Side-chain changes in a nanobody against a Streptomyces DUF222 protein

The target was a DUF222 domain-containing protein from Streptomyces, and the sequence used may represent just one of its domains. Its binding site lay near the N-terminus, on two helical stretches and their neighbouring loops, where hydrophobic side chains mixed with acidic ones.

Target sequence: MNTTTRALNQAEILVLIDAVLGWDLNGPGLPEPEIALGMVEDLTAYGRIAAGTLCTLCLSIPAHSAAGHGAQATLSEASRRLYLPPPHVTRRAVAHRAQNLARLCRALFRATAQVEEQARIARHTSQHVAQEGTPG

Starting nanobody: QVQLQESGGGLVQAGGSLRLSCVASGRISDNDMTVWFRQAPGKERKFVAAIIMVYKLSAESVKGRFTISRDNAKNTVHLQMNSLKPEDTAVYYCHSYDYSRKEDYWGKGTQVTVSS

Modelled complex:
Amino acid sequence: MNTTTRALNQAEILVLIDAVLGWDLNGPGLPEPEIALGMVEDLTAYGRIAAGTLCTLCLSIPAHSAAGHGAQATLSEASRRLYLPPPHVTRRAVAHRAQNLARLCRALFRATAQVEEQARIARHTSQHVAQEGTPG
Amino acid sequence: QVQLQESGGGLVQAGGSLRLSCVASGRISDNDMTVWFRQAPGKERKFVAAIIMVYKLSAESVKGRFTISRDNAKNTVHLQMNSLKPEDTAVYYCHSYDYSRKEDYWGKGTQVTVSS
Repeated sequence: MNTTTRALNQAEILVLIDAVLGWDLNGPGLPEPEIALGMVEDLTAYGRIAAGTLCTLCLSIPAHSAAGHGAQATLSEASRRLYLPPPHVTRRAVAHRAQNLARLCRALFRATAQVEEQARIARHTSQHVAQEGTPG
Repeated sequence: QVQLQESGGGLVQAGGSLRLSCVASGRISDNDMTVWFRQAPGKERKFVAAIIMVYKLSAESVKGRFTISRDNAKNTVHLQMNSLKPEDTAVYYCHSYDYSRKEDYWGKGTQVTVSS
């Protein structure tokens, strides 16, 4: 697995996600495979950081909450997709991988936002075991 | 080697406009990400806006007032700054990440000062 030596910030990752998801996999405008592989590397590295952050945040909410269940489903997908072997080095295969990783990063952002909201609610309502009663 | 040069900074009254340019000395691909950052005295450098291909994102604090754009024919990225406020006063830096060379480049910065 290739590890980037430079981590992109969240704003840079968001614009990269938009660009990657804008590609037409059947069109002539896909980038050269080596360029798209660099984007796969950045999305993978960021995805791993985001998954680690989400995993840690989940410790602060009830596991049975809707946010907790959603996060666990997303983390399960992340654990598989973030550790796949490199794609075949063709324009289409690398672009397809980049798009799948971009979608995973979006899912990680959504799950993180939901867990953060749930954690705020849980701190507000005290530390009781009433996990299913935590306000949305 | 790619070198970035910012221009277009200066002193402007609140409510005014400036257009910053970031010119690259070498070839830049549409797939390179170009980002404007700014740094006010004594503060951390902060994201302002980014562009890759046709896709753009601006910081919430400047959304609707600043627009990033690219002129590929001139190897130039612009930051159009409208409705300037004193809190926009900073040194503005251009940064480019080159996926084909796996390198990043920074300009030296251009000062923007907005007076009330």

All structures and outcomes here were computed, and none was tested experimentally. Numbering is sequential along each chain, with no antibody scheme applied.

In the starting model, the nanobody's Met33, Val35, Phe47, Ile52, Tyr55 and Leu57 covered the target helix running from Ala11 to Ala19. Its Asn31, Tyr99 and Ser100 met the helix bearing target Ile35, and its Asp104 formed a salt bridge with target Arg6. Each mutant was made from the running best, initially this design, and compared with it. Every change was in the nanobody.

The first mutant, Y97F in CDR3, scored below the running best. Tyrosine and phenylalanine both only grazed target Asp42. The change removed a hydroxyl that may have suited these polar surroundings, but the contacts showed no clear cause.

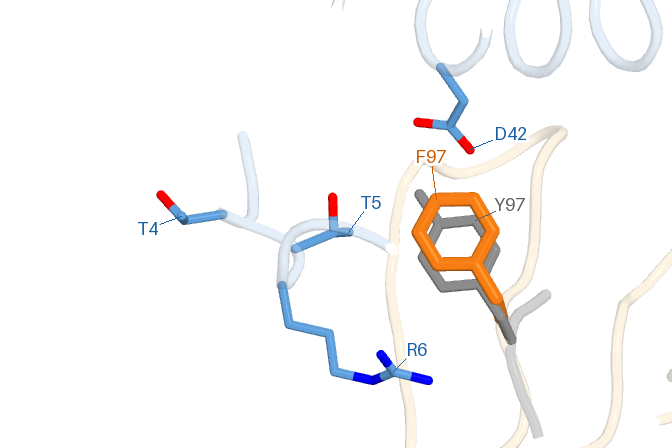
Y97F beside target Arg6 and Asp42, with the old side chain gray, the new one orange and target residues blue. Throughout, dashed lines are the polar contacts of just the one model drawn; the text goes by what most predictions agree on, which may be fewer bonds.

With Y99L, also in CDR3, predicted binding was much weaker. Tyr99 had lain against target Ile35, Gly38, Met39 and Asp42 and hydrogen-bonded to Asp42. Leucine, shorter and unable to make that bond, touched Leu16 and Met39 instead. New contacts appeared elsewhere, but nanobody Met33 left target Leu16 and nanobody Ile52 left target Val15. The tyrosine seemed to anchor more than its immediate neighbourhood.

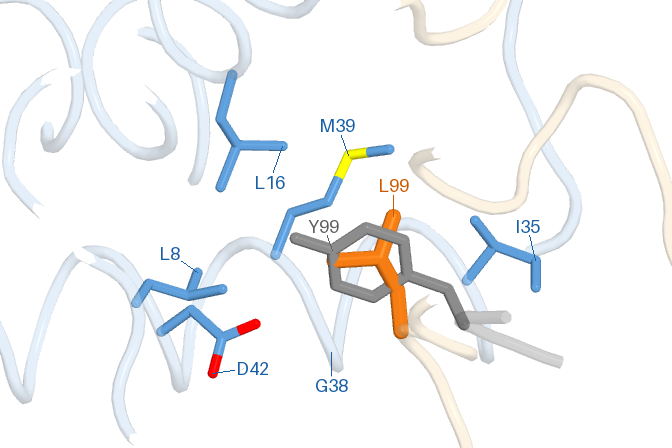
Y99L with target Leu16, Ile35, Gly38, Met39 and Asp42.

The mutant combining N31V and V35R in CDR1 with Y55W in CDR2 scored far below the running best. The original residues had touched target Ile35, Glu12 and the Asp18–Ala19 pair, respectively, whereas no replacement held a steady contact. The nanobody shifted, losing contacts with target Ala11 and Leu16 too. Arginine might have been expected to pair with Glu12, but it did not, and no single change could be blamed.

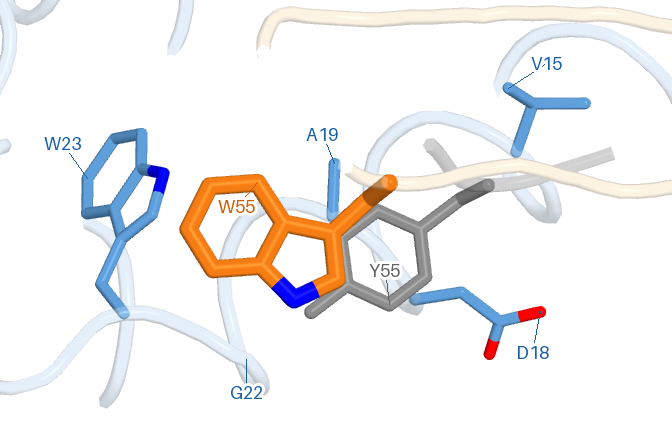
Y55W with target Val15, Asp18, Ala19, Gly22 and Trp23.

Y55L together with D104G in CDR3 gave much weaker predicted binding. The changes removed the ring lying on target Asp18 and Ala19 and the carboxylate paired with target Arg6. The nanobody could no longer be placed reliably, and either loss might have contributed.

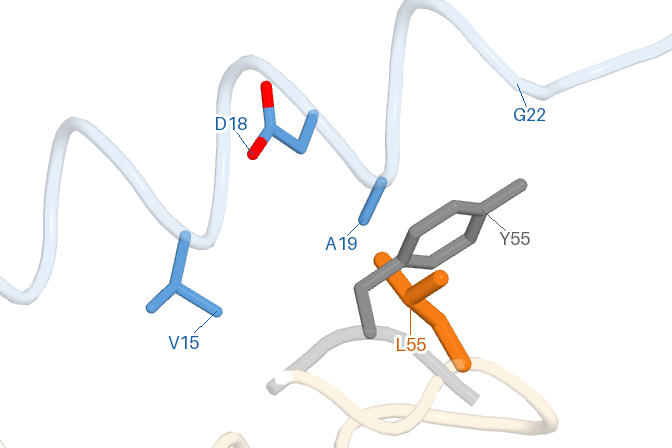
Y55L with target Val15, Asp18, Ala19 and Gly22.

I52P, in CDR2, scored far below the running best. Ile52 had rested on target Val15 and Ala19, while the mutant had no dependable binding orientation. Proline restricts the backbone and lacks an amide hydrogen, so it may have distorted the loop as well as shrinking a hydrophobic contact.

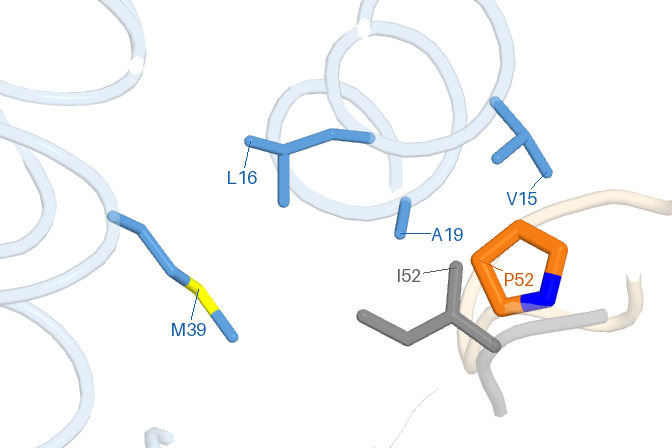
I52P overlaid on the earlier design's pose, with target Val15, Leu16, Ala19 and Met39.

Predicted binding was also much weaker for L57P, further along CDR2. Leucine had covered target Ala11 and Leu14, a nonpolar patch well matched to its side chain. With proline the arrangement of the complex became uncertain, plausibly through both lost packing and backbone strain.

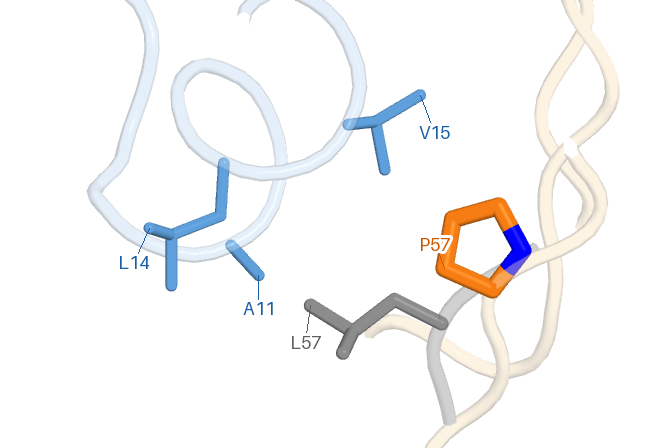
L57P with target Ala11, Leu14 and Val15.

The next mutant carried V35I, I52G and Y97R, and it scored far below the running best. The original residues had touched target Glu12, the Val15–Ala19 patch and, faintly, Asp42. No convincing complex emerged. Glycine's lack of a side chain at position 52 was a plausible cause, but the three effects could not be separated.

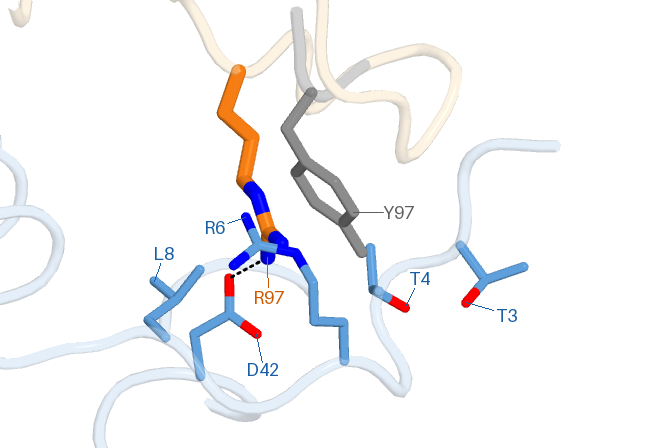
Y97R with target Arg6, Leu8 and Asp42.

Combining M53F in CDR2 with Y55D and Y99T made predicted binding much weaker. Met53 had only brushed target Trp23, but the two tyrosines had rested on separate helices, and the mutant found no reliable position. Threonine is probably too short to reach target Asp42 as Tyr99 did, although its part was not isolated.

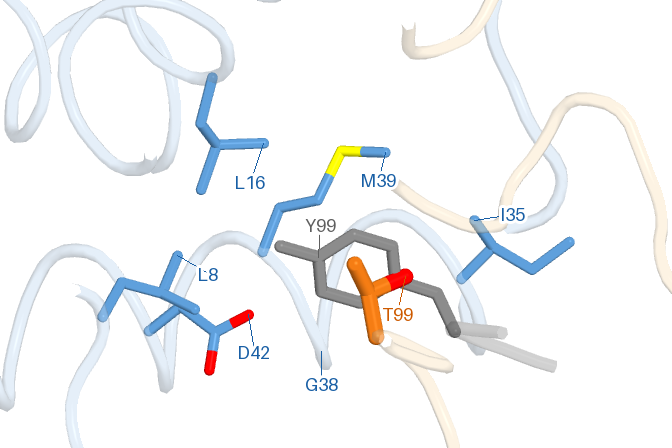
Y99T with target Ile35, Gly38, Met39 and Asp42.

Y55L on its own scored far below the running best. With leucine replacing the ring on target Asp18 and Ala19, the docking was again uncertain, so this change was damaging even without D104G. A branched hydrocarbon may have fitted poorly on this partly charged surface.

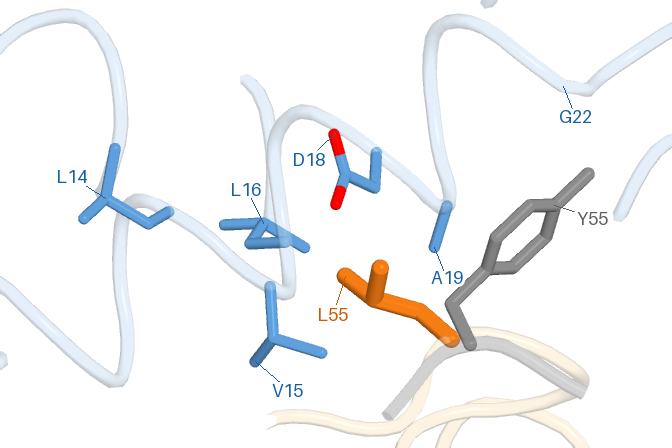
Y55L overlaid on the earlier design's pose, with target Val15, Asp18, Ala19 and Gly22.

For M53R, predicted binding was weaker. Methionine's glancing contact with target Trp23 gave way to a hydrogen bond from arginine to the backbone of target Gly29. That bond may not have repaid the cost of confining a flexible, charged side chain beside a largely nonpolar loop.

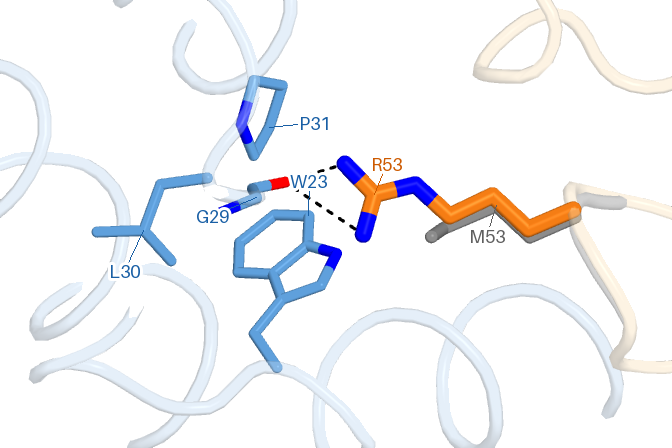
M53R with target Trp23, Gly29, Leu30 and Pro31.

N31I scored below the running best. Asparagine had touched only target Ile35, whereas isoleucine also reached target Pro31 and Met39. A hydrophobic residue looked appropriate for this patch, so the contacts did not explain the decline. Branching close to the backbone might have been awkward for CDR1.

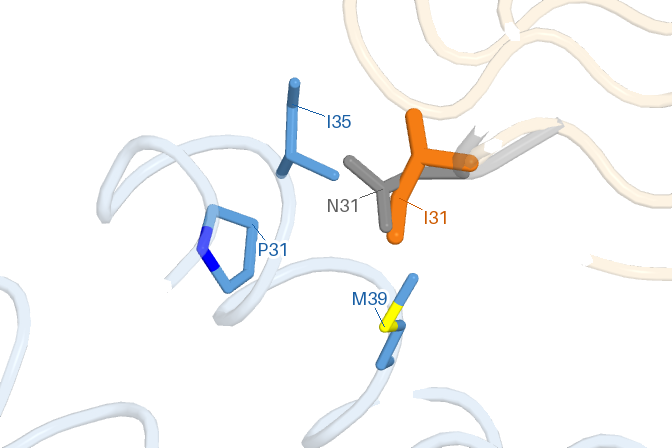
N31I with target Pro31, Ile35 and Met39.

Y55M gave weaker predicted binding. Methionine kept tyrosine's contacts with target Asp18 and Ala19, but nanobody Ile52 lost its contact with Ala19. The penalty was smaller than with leucine, perhaps because an unbranched chain adapted more readily to the helix surface.

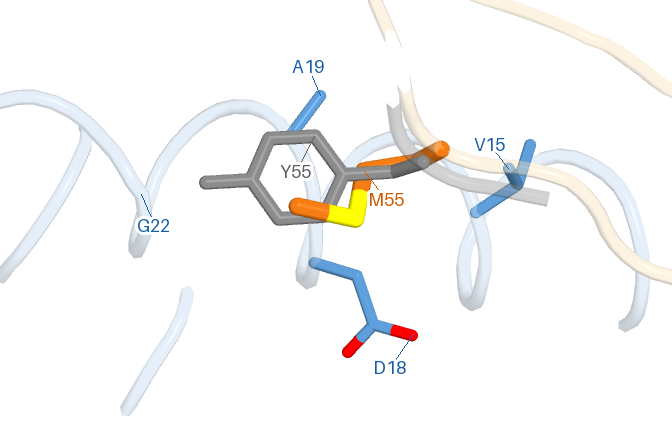
Y55M with target Val15, Asp18, Ala19 and Gly22.

The mutant with M53G, Y97E and Y99W scored far below the running best. Light contacts with target Trp23 and Asp42, and the extensive ones of Tyr99, gave way to a poorly defined complex. Glutamate could have repelled Asp42, tryptophan could have crowded the helix, and glycine could have loosened CDR2, but none was tested alone.

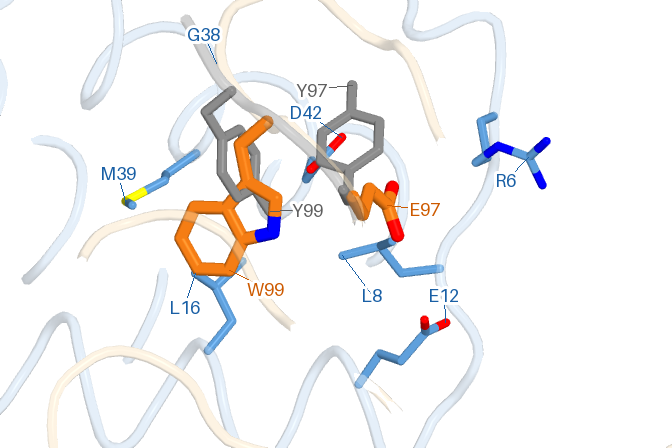
Y99W and Y97E overlaid on the earlier design's pose, with target Arg6, Leu8, Gly38, Met39 and Asp42.

With N31F, I52L and the CDR3 change K102R, predicted binding was stronger. Phenylalanine extended asparagine's contact with target Ile35 to Pro31 and Met39. Leucine lay on target Leu16 and Ala19, where isoleucine had lain on Val15 and Ala19. Lysine had made no lasting contact, but arginine rested on target Gly38 and formed a salt bridge with Glu41. Nanobody Met33 meanwhile lost target Val15.

Hydrophobic packing and charge pairing could both have helped, though no one change could take the credit. Indeed, N31I had reached the same residues as phenylalanine without benefit. All three changes were carried into the new running best.

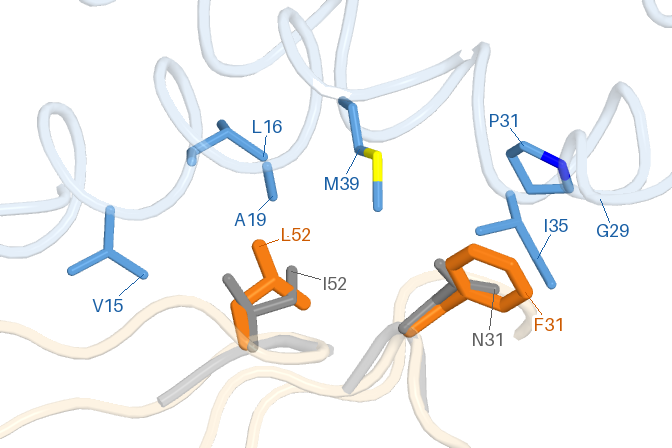
N31F and I52L with target Val15, Leu16, Ala19, Pro31, Ile35 and Met39.

M33I, in CDR1, scored above the running best and was kept. Methionine had touched target Glu12 and Leu16, while isoleucine touched only Glu12, and nanobody Leu57 lost a contact with target Val15. These losses did not account for the gain. A shorter, less flexible side chain may have sat more comfortably beside the new Leu52, which already covered target Leu16.

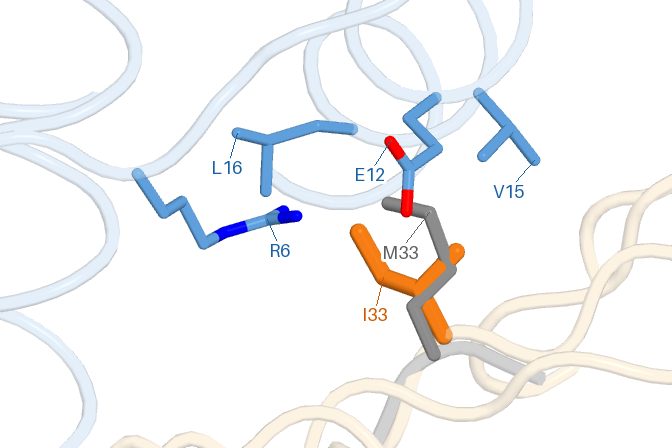
M33I with target Glu12, Val15 and Leu16.

Pairing T34D in CDR1 with Y97R made predicted binding stronger, and both changes joined the running best. Neither residue at position 34 engaged the target consistently. Tyr97 had by now been resting on target Arg6. Arg97 instead lay against Thr5 and Leu8, hydrogen-bonded to the backbone of Arg6 and formed a salt bridge with Asp42. Nanobody His95 gained packing and a hydrogen bond with target Arg6, and nanobody Asp104 reached target Thr5.

Arginine's length and charge appeared to suit the space between the target's N-terminal loop and the acidic Asp42. However, an indirect effect of T34D could not be excluded, and Y97R had earlier been part of a low-scoring mutant, so its value probably depended on the surrounding residues.

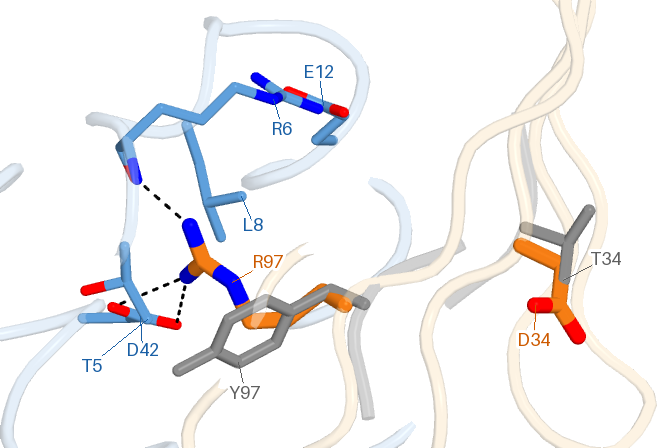
Y97R and T34D with target Thr5, Arg6, Leu8, Glu12 and Asp42.

Y55D alone scored about level with the running best and was not adopted. Aspartate kept tyrosine's contacts with target Asp18 and Ala19, while nanobody Arg97 lost target Thr5. Tolerance of an acid beside Asp18 was unexpected and showed that a ring was not essential here. The interface may have become less dependent on position 55 since leucine and methionine were tried.

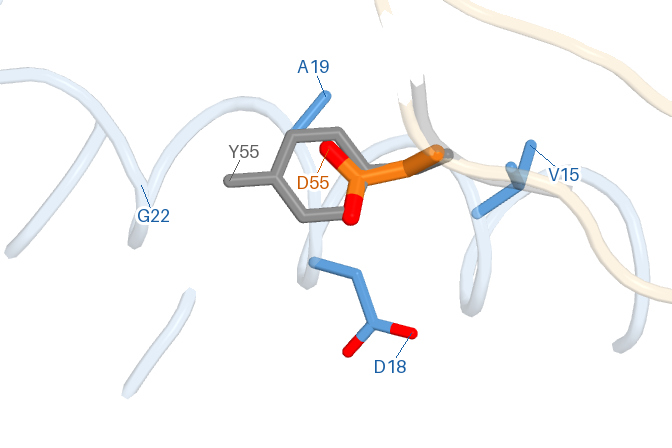
Y55D with target Val15, Asp18, Ala19 and Gly22.

For A50D in CDR2, combined with L52I and Y99F, predicted binding was much weaker. Ala50 had just skimmed target Val15, Leu52 had covered Val15, Leu16 and Ala19, and Tyr99 had hydrogen-bonded to Asp42. The mutant could not be positioned with any certainty. A charge beside hydrophobic Val15 and the missing tyrosine hydroxyl were both plausible causes, while the effect of restoring isoleucine remained unknown.

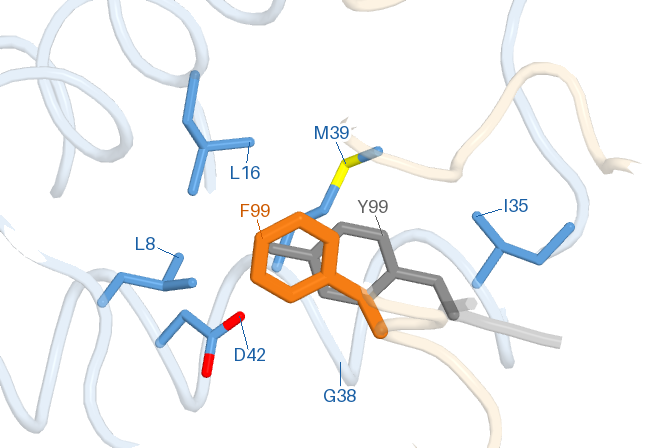
Y99F overlaid on the earlier design's pose, with target Ile35, Gly38, Met39 and Asp42.

The best design overall carried N31F, M33I, T34D, I52L, Y97R and K102R. It scored far above the starting nanobody, and its interface was modelled with confidence.

Final nanobody: QVQLQESGGGLVQAGGSLRLSCVASGRISDFDIDVWFRQAPGKERKFVAAILMVYKLSAESVKGRFTISRDNAKNTVHLQMNSLKPEDTAVYYCHSRDYSRREDYWGKGTQVTVSS

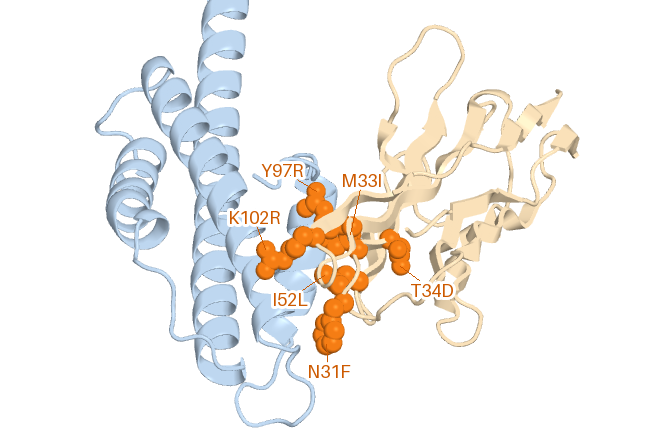
The final complex, with the target pale blue, the nanobody pale orange and side chains that differ from the start as orange spheres.

For this target, the predictions favored hydrophobic packing across both helices, with charged and hydrogen-bonding groups alongside. On the first helix, nanobody Phe47 and Leu57 covered target Ala11, Leu57 also covered Leu14, and an aliphatic residue at position 52, leucine in the best design, covered Val15, Leu16 and Ala19. Isoleucine was preferred to methionine at position 33. On the second helix, nanobody Tyr99 supplied both a broad ring and a hydrogen bond to target Asp42, and every mutant lacking it scored far lower. Nanobody Phe31 on target Pro31, Ile35 and Met39, and arginines at positions 97 and 102 paired with target Asp42 and Glu41, were favored as parts of combinations. Nanobody His95, Arg97 and Asp104 held the target loop around Arg6.

The predictions argued against proline at nanobody positions 52 and 57, leucine at 99 and, in the starting background, leucine or methionine at 55, isoleucine at 31, arginine at 53 and phenylalanine at 97. They favored matching each side chain's shape and charge to its patch of the target, since added contacts alone did not ensure stronger predicted binding.